# A nanobody against a DUF3349 domain

The starting design is a 121-residue nanobody modelled against a DUF3349 domain-containing protein from Chloroflexota. All structures and binding changes here are computational predictions, not experimental observations.

Target sequence: MMPSKENMSEYFQRLLKVLQCAFTVPLWKEEYLPLIYYLYEETDLTEREVAFIVGQLISSNYMDVIHDVSEARTDFEPDENDMEELITRLEGCGFGAWAKDSIGYK

Starting nanobody: QVQLVESGGRLVQTGGSLRLSCAASGDTSNIISDGWFRQAPGKEREFVAAIKLSKGKTYYADSVAGRFTISRDNAKNTVALQMNSLKPEDTAIYYCAARVRVGAGSYEDYWGQGTQVTVSS

Predicted complex (target, then binder):
């Protein structure tokens, strides 16, 4: 059963606040490409959901960001130190709490 | 403190080429990335291109990939953006940016004043 539009909006709003705490816009692609990789690989978010939330964060066209999601899936090799710093920033802004409250997306 | 000065913005025709340059001065020893952002009227400043200093890895916004090339001259502390196949939607103020590491996982960004690029039909 797919989540309702209302539930997805609240889910995204809370995630967006976590991301805005962790990152200062405008983001460099060396930042948001690893973020895309992490969200797609480590959560139950779909490609479209990742593109929507990152698009909101970086104020970018959804279609451009969906291409970045494809790049993160196929051509990106994460640097271990970059990923550790990313995870630390996200956890410091409540990502773990968001993930626990989002039952059914993992 | 890092100071950045862009140059090279001007009016060009659709399909034309233009090279922007950015000179960095001040305490440049902790710069980890150089980049270009742009802002069109009524829009948010958006990422265009970046180069990481450590291994020279480059990043491009999807809208400019294949048309723009970022490069760095380490001896001169300059970064350039070669822009080919220009389109009217490339019209914007272009900003040079430098990212400086100030601690573990902590960064400060420095910005130039911007240079206007206008692409006419």

Residues are numbered sequentially along each chain, not by an antibody scheme. The nanobody sits against a target loop comprising Pro26, Leu27 and Trp28, and the adjoining helix. Its Ser33, Phe37, Phe47, Ala50, Ala97 and Arg99 pack on Trp28, while its Asp109 hydrogen-bonds to that residue. Binder Lys52, Arg99 and Arg101 form salt bridges with target Asp82, Glu31 and Glu85, respectively.

Each variant mutates the baseline, the best design so far, and is compared with it.

## CDR3 and CDR1 around target Trp28

In A97F+G105R, the original Ala97 packs on target Trp28, and Gly105 only grazes target Glu85 and Arg89. The pair is expected to reduce affinity greatly, and no reliable pose emerges. Phenylalanine may crowd the tryptophan, or arginine may disturb CDR3, but their effects cannot be separated.

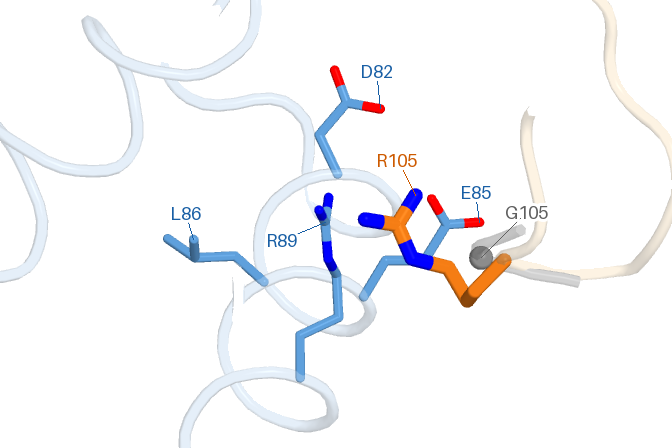
G105R near target Asp82, Glu85, Leu86 and Arg89, overlaid on the earlier pose, with the old side chain gray, the new one orange and target residues blue. Dashes in these pictures mark polar contacts in a single prediction; a bond that most other predictions lack is treated as absent in the text.

R99M replaces a CDR3 arginine that lies against target Trp28 and forms a salt bridge with Glu31. It scores far below the baseline and cannot be placed with confidence. Methionine offers a long, greasy chain but no charge, so the lost ion pair is a likely cause.

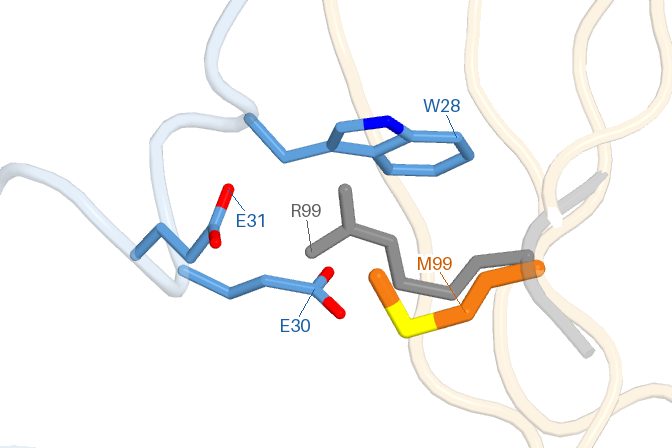
R99M overlaid on the earlier pose, with target Trp28, Glu30 and Glu31.

Y107R changes a CDR3 tyrosine that lightly brushes target Glu85 and Arg89. The calculation strongly disfavors it, leaving the binding mode uncertain. Such faint contacts explain little, though repulsion from Arg89 or altered loop shape could contribute.

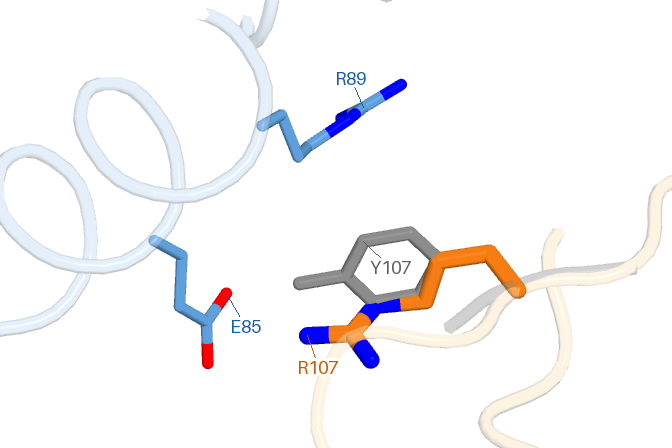
Y107R overlaid on the earlier pose, beside target Glu85 and Arg89.

G35S adds a small side chain to CDR1, where glycine makes only marginal contact with target Trp28. The variant is far inferior by the score and has no dependable pose. Glycine may matter because it leaves room for the indole ring.

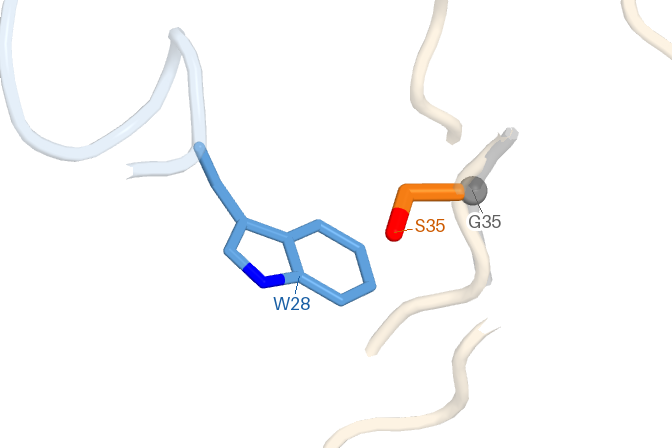
G35S overlaid on the earlier pose, next to target Trp28.

D109N removes the charge from a CDR3 residue that hydrogen-bonds to target Trp28. This is expected to enhance affinity, and it becomes the baseline. Asn109 keeps the bond. Binder Arg99 gains a salt bridge with target Glu30 and packs on Glu31, while binder Lys52 loses its bridge to target Asp82. A neutral amide probably costs less to bury beside tryptophan than a carboxylate does.

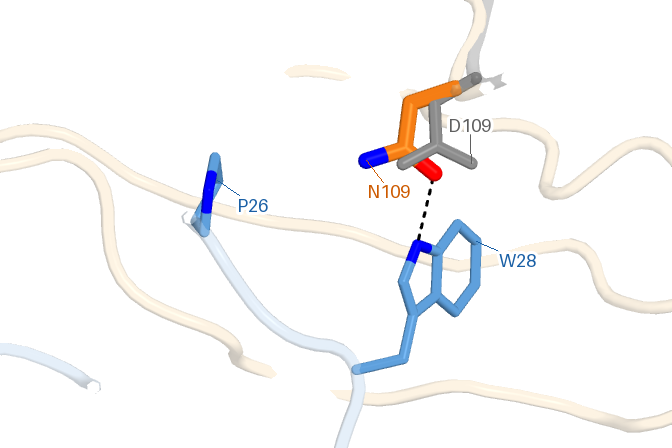
D109N with target Pro26 and Trp28.

## The acidic patch and its margins

R101K shortens a CDR3 side chain that, in this baseline, scarcely reaches target Glu85. The variant scores above the baseline and is carried forward. Lys101 has no persistent target contact, so the interface offers no clear explanation.

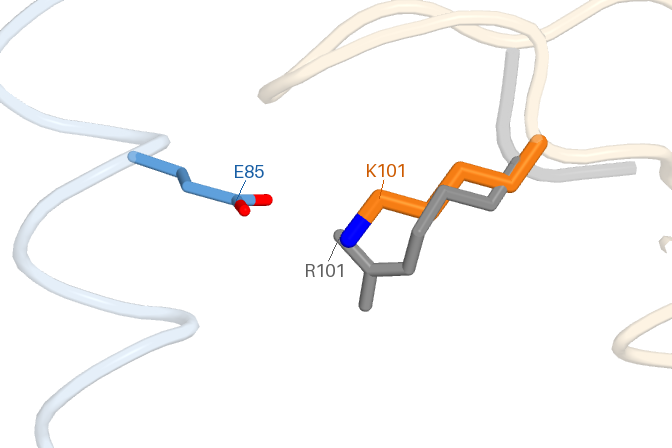
R101K near target Glu85.

R99I replaces the arginine that now bridges both target Glu30 and Glu31 and packs on Trp28 and Glu31. Affinity is expected to fall sharply, and no convincing pose is found. Like methionine, isoleucine cannot pair with the glutamates, suggesting that hydrophobic packing alone is insufficient here.

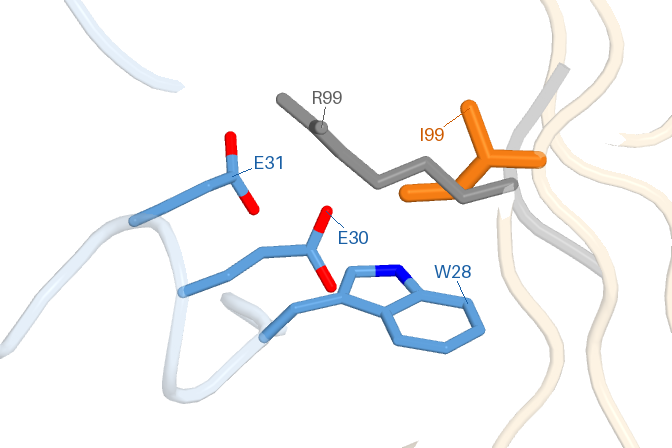
R99I overlaid on the earlier pose, with target Trp28, Glu30 and Glu31.

D34L makes a CDR1 position hydrophobic where aspartate just skims target Trp28. It scores level with the baseline and is not adopted. Leucine is equally peripheral, which may explain the tolerance. Binder Lys52 regains its bridge to target Asp82, while binder Asp62 loses its packing on target Asp64.

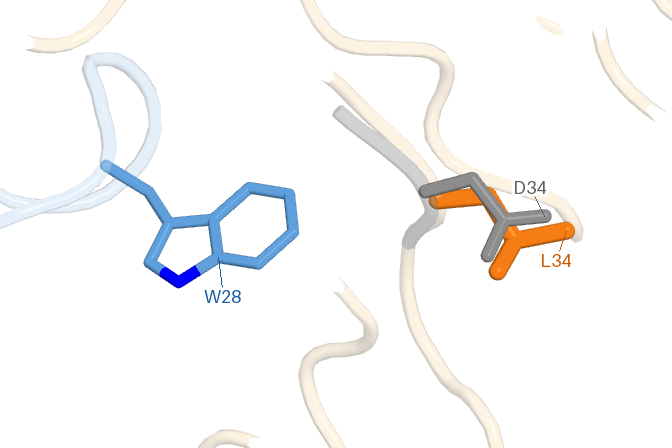
D34L beside target Trp28.

S33K lengthens a CDR1 residue that packs on target Trp28 and hydrogen-bonds to Glu30. It is heavily disfavored by the calculation, with no trustworthy placement. Although its charge complements Glu30, lysine is probably too long for the space serine fills.

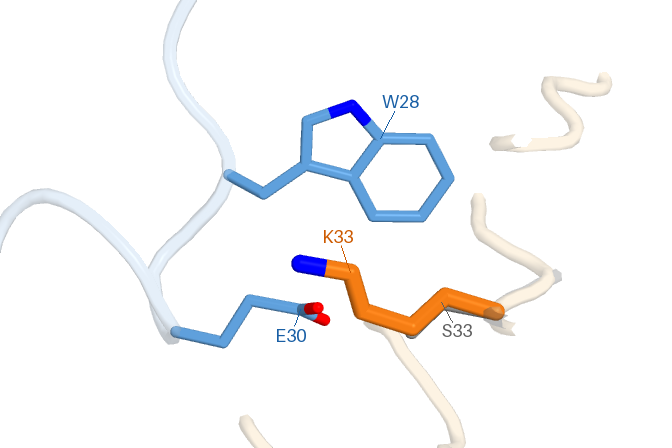
S33K overlaid on the earlier pose, with target Trp28 and Glu30.

S106E introduces an acid at a CDR3 position lacking stable target contact. Expected affinity is essentially unchanged, and the baseline stays. Glutamate finds no lasting partner either, consistent with a solvent-exposed position.

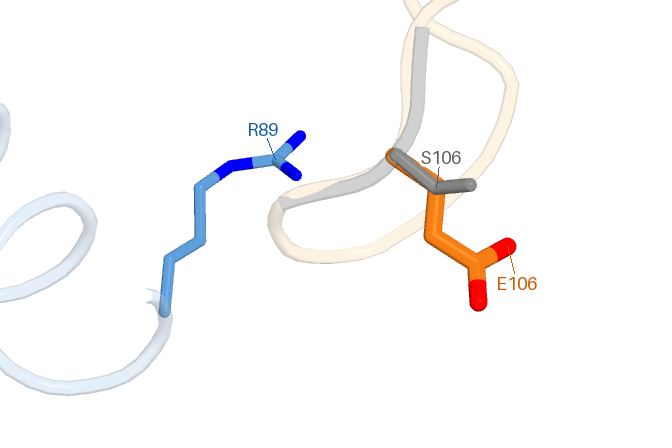
S106E and target Arg89.

## Position 109 beside the target loop

N109D restores aspartate where asparagine hydrogen-bonds to target Trp28, now with Lys101 present in the binder. It scores well below the baseline. Asp109 retains the bond and packs on Trp28, and binder Lys52 bridges to target Asp82. However, binder Arg99 loses its Glu30 bridge and Glu31 packing, and binder Asp62 leaves target Asp64. Negative charge at 109 again appears costly.

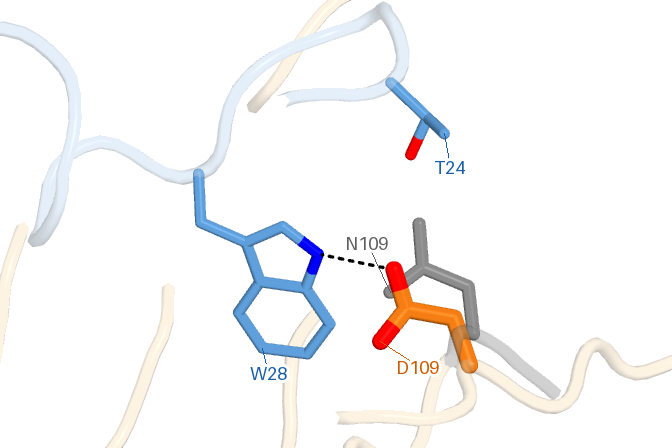
N109D with target Thr24 and Trp28, the old binder overlaid on the new pose.

N109M exchanges the same hydrogen-bonding asparagine for a nonpolar residue. It is markedly inferior by the score. Methionine packs on target Trp28 without the hydrogen bond, and new bridges from binder Lys52 and Lys101 to target Asp82 and Glu85 do not compensate. The position seems to need polarity as well as neutrality.

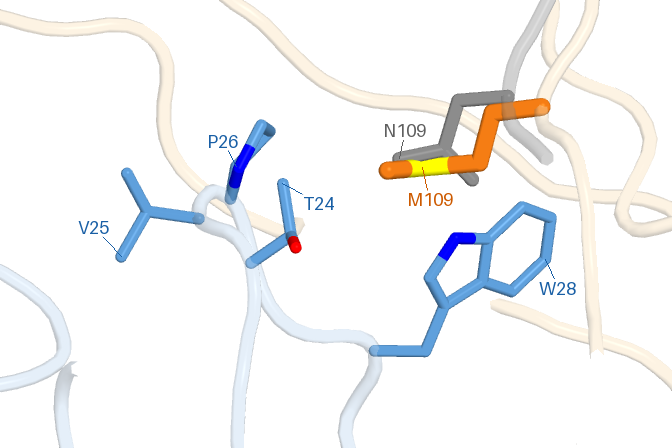
N109M among target Thr24, Val25, Pro26 and Trp28.

## The three CDRs along the target loop and helices

D34L+K52N combines replacement of Asp34, at the fringe of target Trp28, with replacement of CDR2 Lys52, which packs on target Glu30. The calculation favors the pair, and both mutations enter the baseline. Leu34 remains marginal, Asn52 hydrogen-bonds to Glu30, and binder Lys55 gains a salt bridge with target Asp82. Since D34L alone scores as neutral, K52N probably drives the gain, although it is not tested without Leu34.

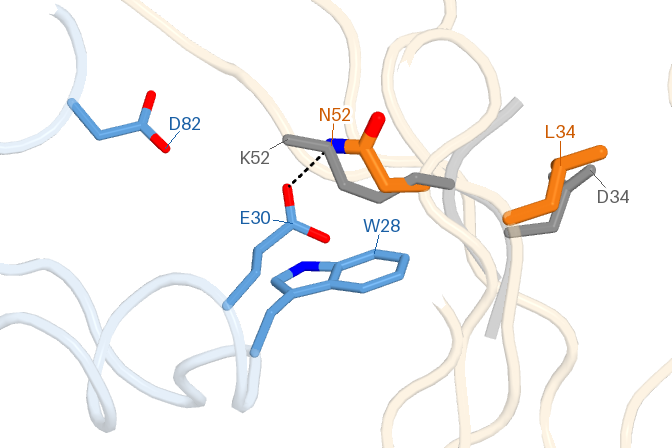
D34L+K52N with target Trp28, Glu30 and Asp82.

N109D is applied to this baseline, where Asn109 both packs on and hydrogen-bonds to target Trp28. A large reduction in affinity is expected. Aspartate preserves both contacts and binder Lys101 bridges to target Glu85, but binder Glu44 and Asp62 lose their packing on target Ser59 and Asp64. The contacts of binder Arg99 survive this time, so the charge at 109 is a more consistent explanation than any disturbance of that arginine.

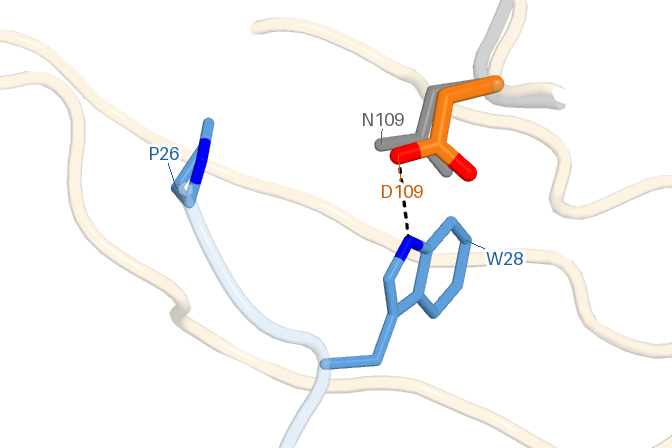
N109D with target Pro26 and Trp28.

L34F+Y107W enlarges Leu34, which hardly meets target Trp28, and Tyr107, which now hydrogen-bonds to target Glu85. The pair scores far below the baseline. Phe34 stays peripheral, Trp107 packs on Glu85 and Arg89 without the hydrogen bond, and binder Asp62 loses its packing on target Asp64. Losing the tyrosine hydroxyl is a plausible cause, but neither mutation is isolated.

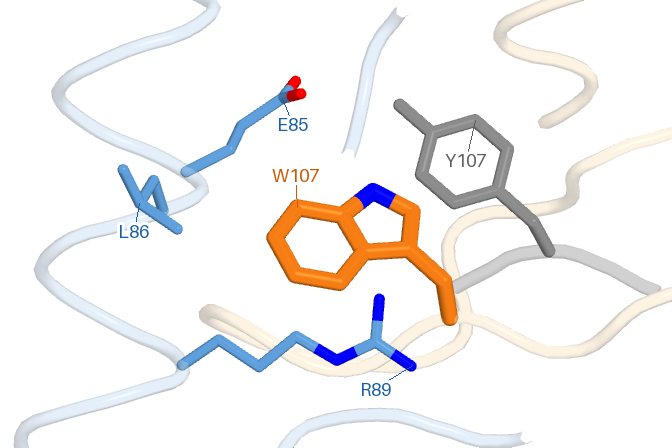
Y107W with target Glu85, Leu86 and Arg89.

A97S+R99T changes two binder residues that pack on target Trp28. Arg99 also packs on and bridges to target Glu30 and Glu31, despite lying near the like-charged Arg89. The variant is strongly disfavored by the calculation and yields no reliable pose. Losing the arginine fits the other results at 99, though a serine hydroxyl beside Trp28 may also contribute.

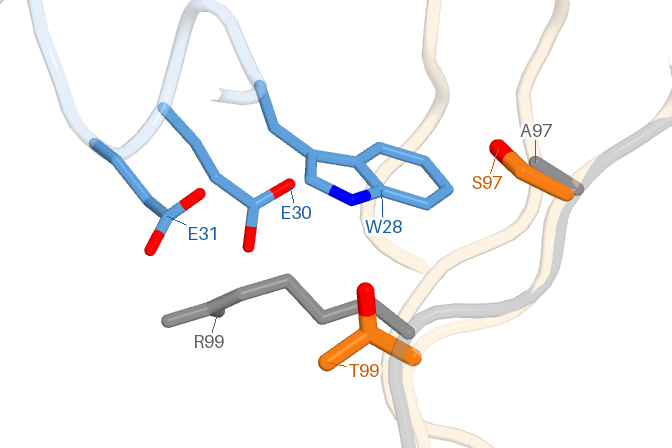
A97S+R99T overlaid on the earlier pose, with target Trp28, Glu30 and Glu31.

## The interface as a whole

The best design carries D34L+K52N+R101K+D109N. It scores far above the start, and its predicted interface is moderately confident.

Final nanobody: QVQLVESGGRLVQTGGSLRLSCAASGDTSNIISLGWFRQAPGKEREFVAAINLSKGKTYYADSVAGRFTISRDNAKNTVALQMNSLKPEDTAIYYCAARVKVGAGSYENYWGQGTQVTVSS

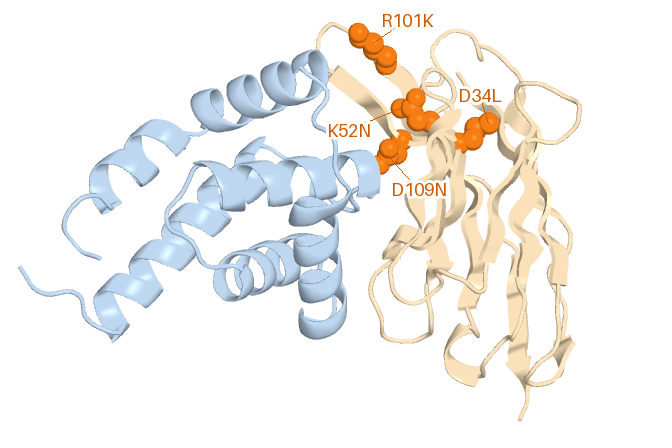
The final complex, with the target pale blue, the binder pale orange and side chains that differ from the start as orange spheres.

The predictions favor a close-fitting pocket for target Trp28. Binder Phe37, Phe47, Ala50 and Ala97 supply nonpolar walls, although none is mutated alone. Position 33 suits a small hydrogen-bonding residue, 35 suits glycine, and 109 suits a neutral amide that bonds to the tryptophan.

Beside the pocket, the target's acids favor well-placed polar partners: Arg99 for Glu30 and Glu31, probably Asn52 for Glu30, and Tyr107 for Glu85. Binder Lys55 pairs with target Asp79 and Asp82 in the final model, but its contribution is untested. Lysine is preferred to arginine at 101 for unclear reasons, while 34 tolerates leucine and 106 glutamate.

The calculations argue against enlarging positions 33 or 35, removing Arg99, or placing an acid or methionine at 109. They also caution against adding positive charge merely because the surface is acidic, as both S33K and Y107R show.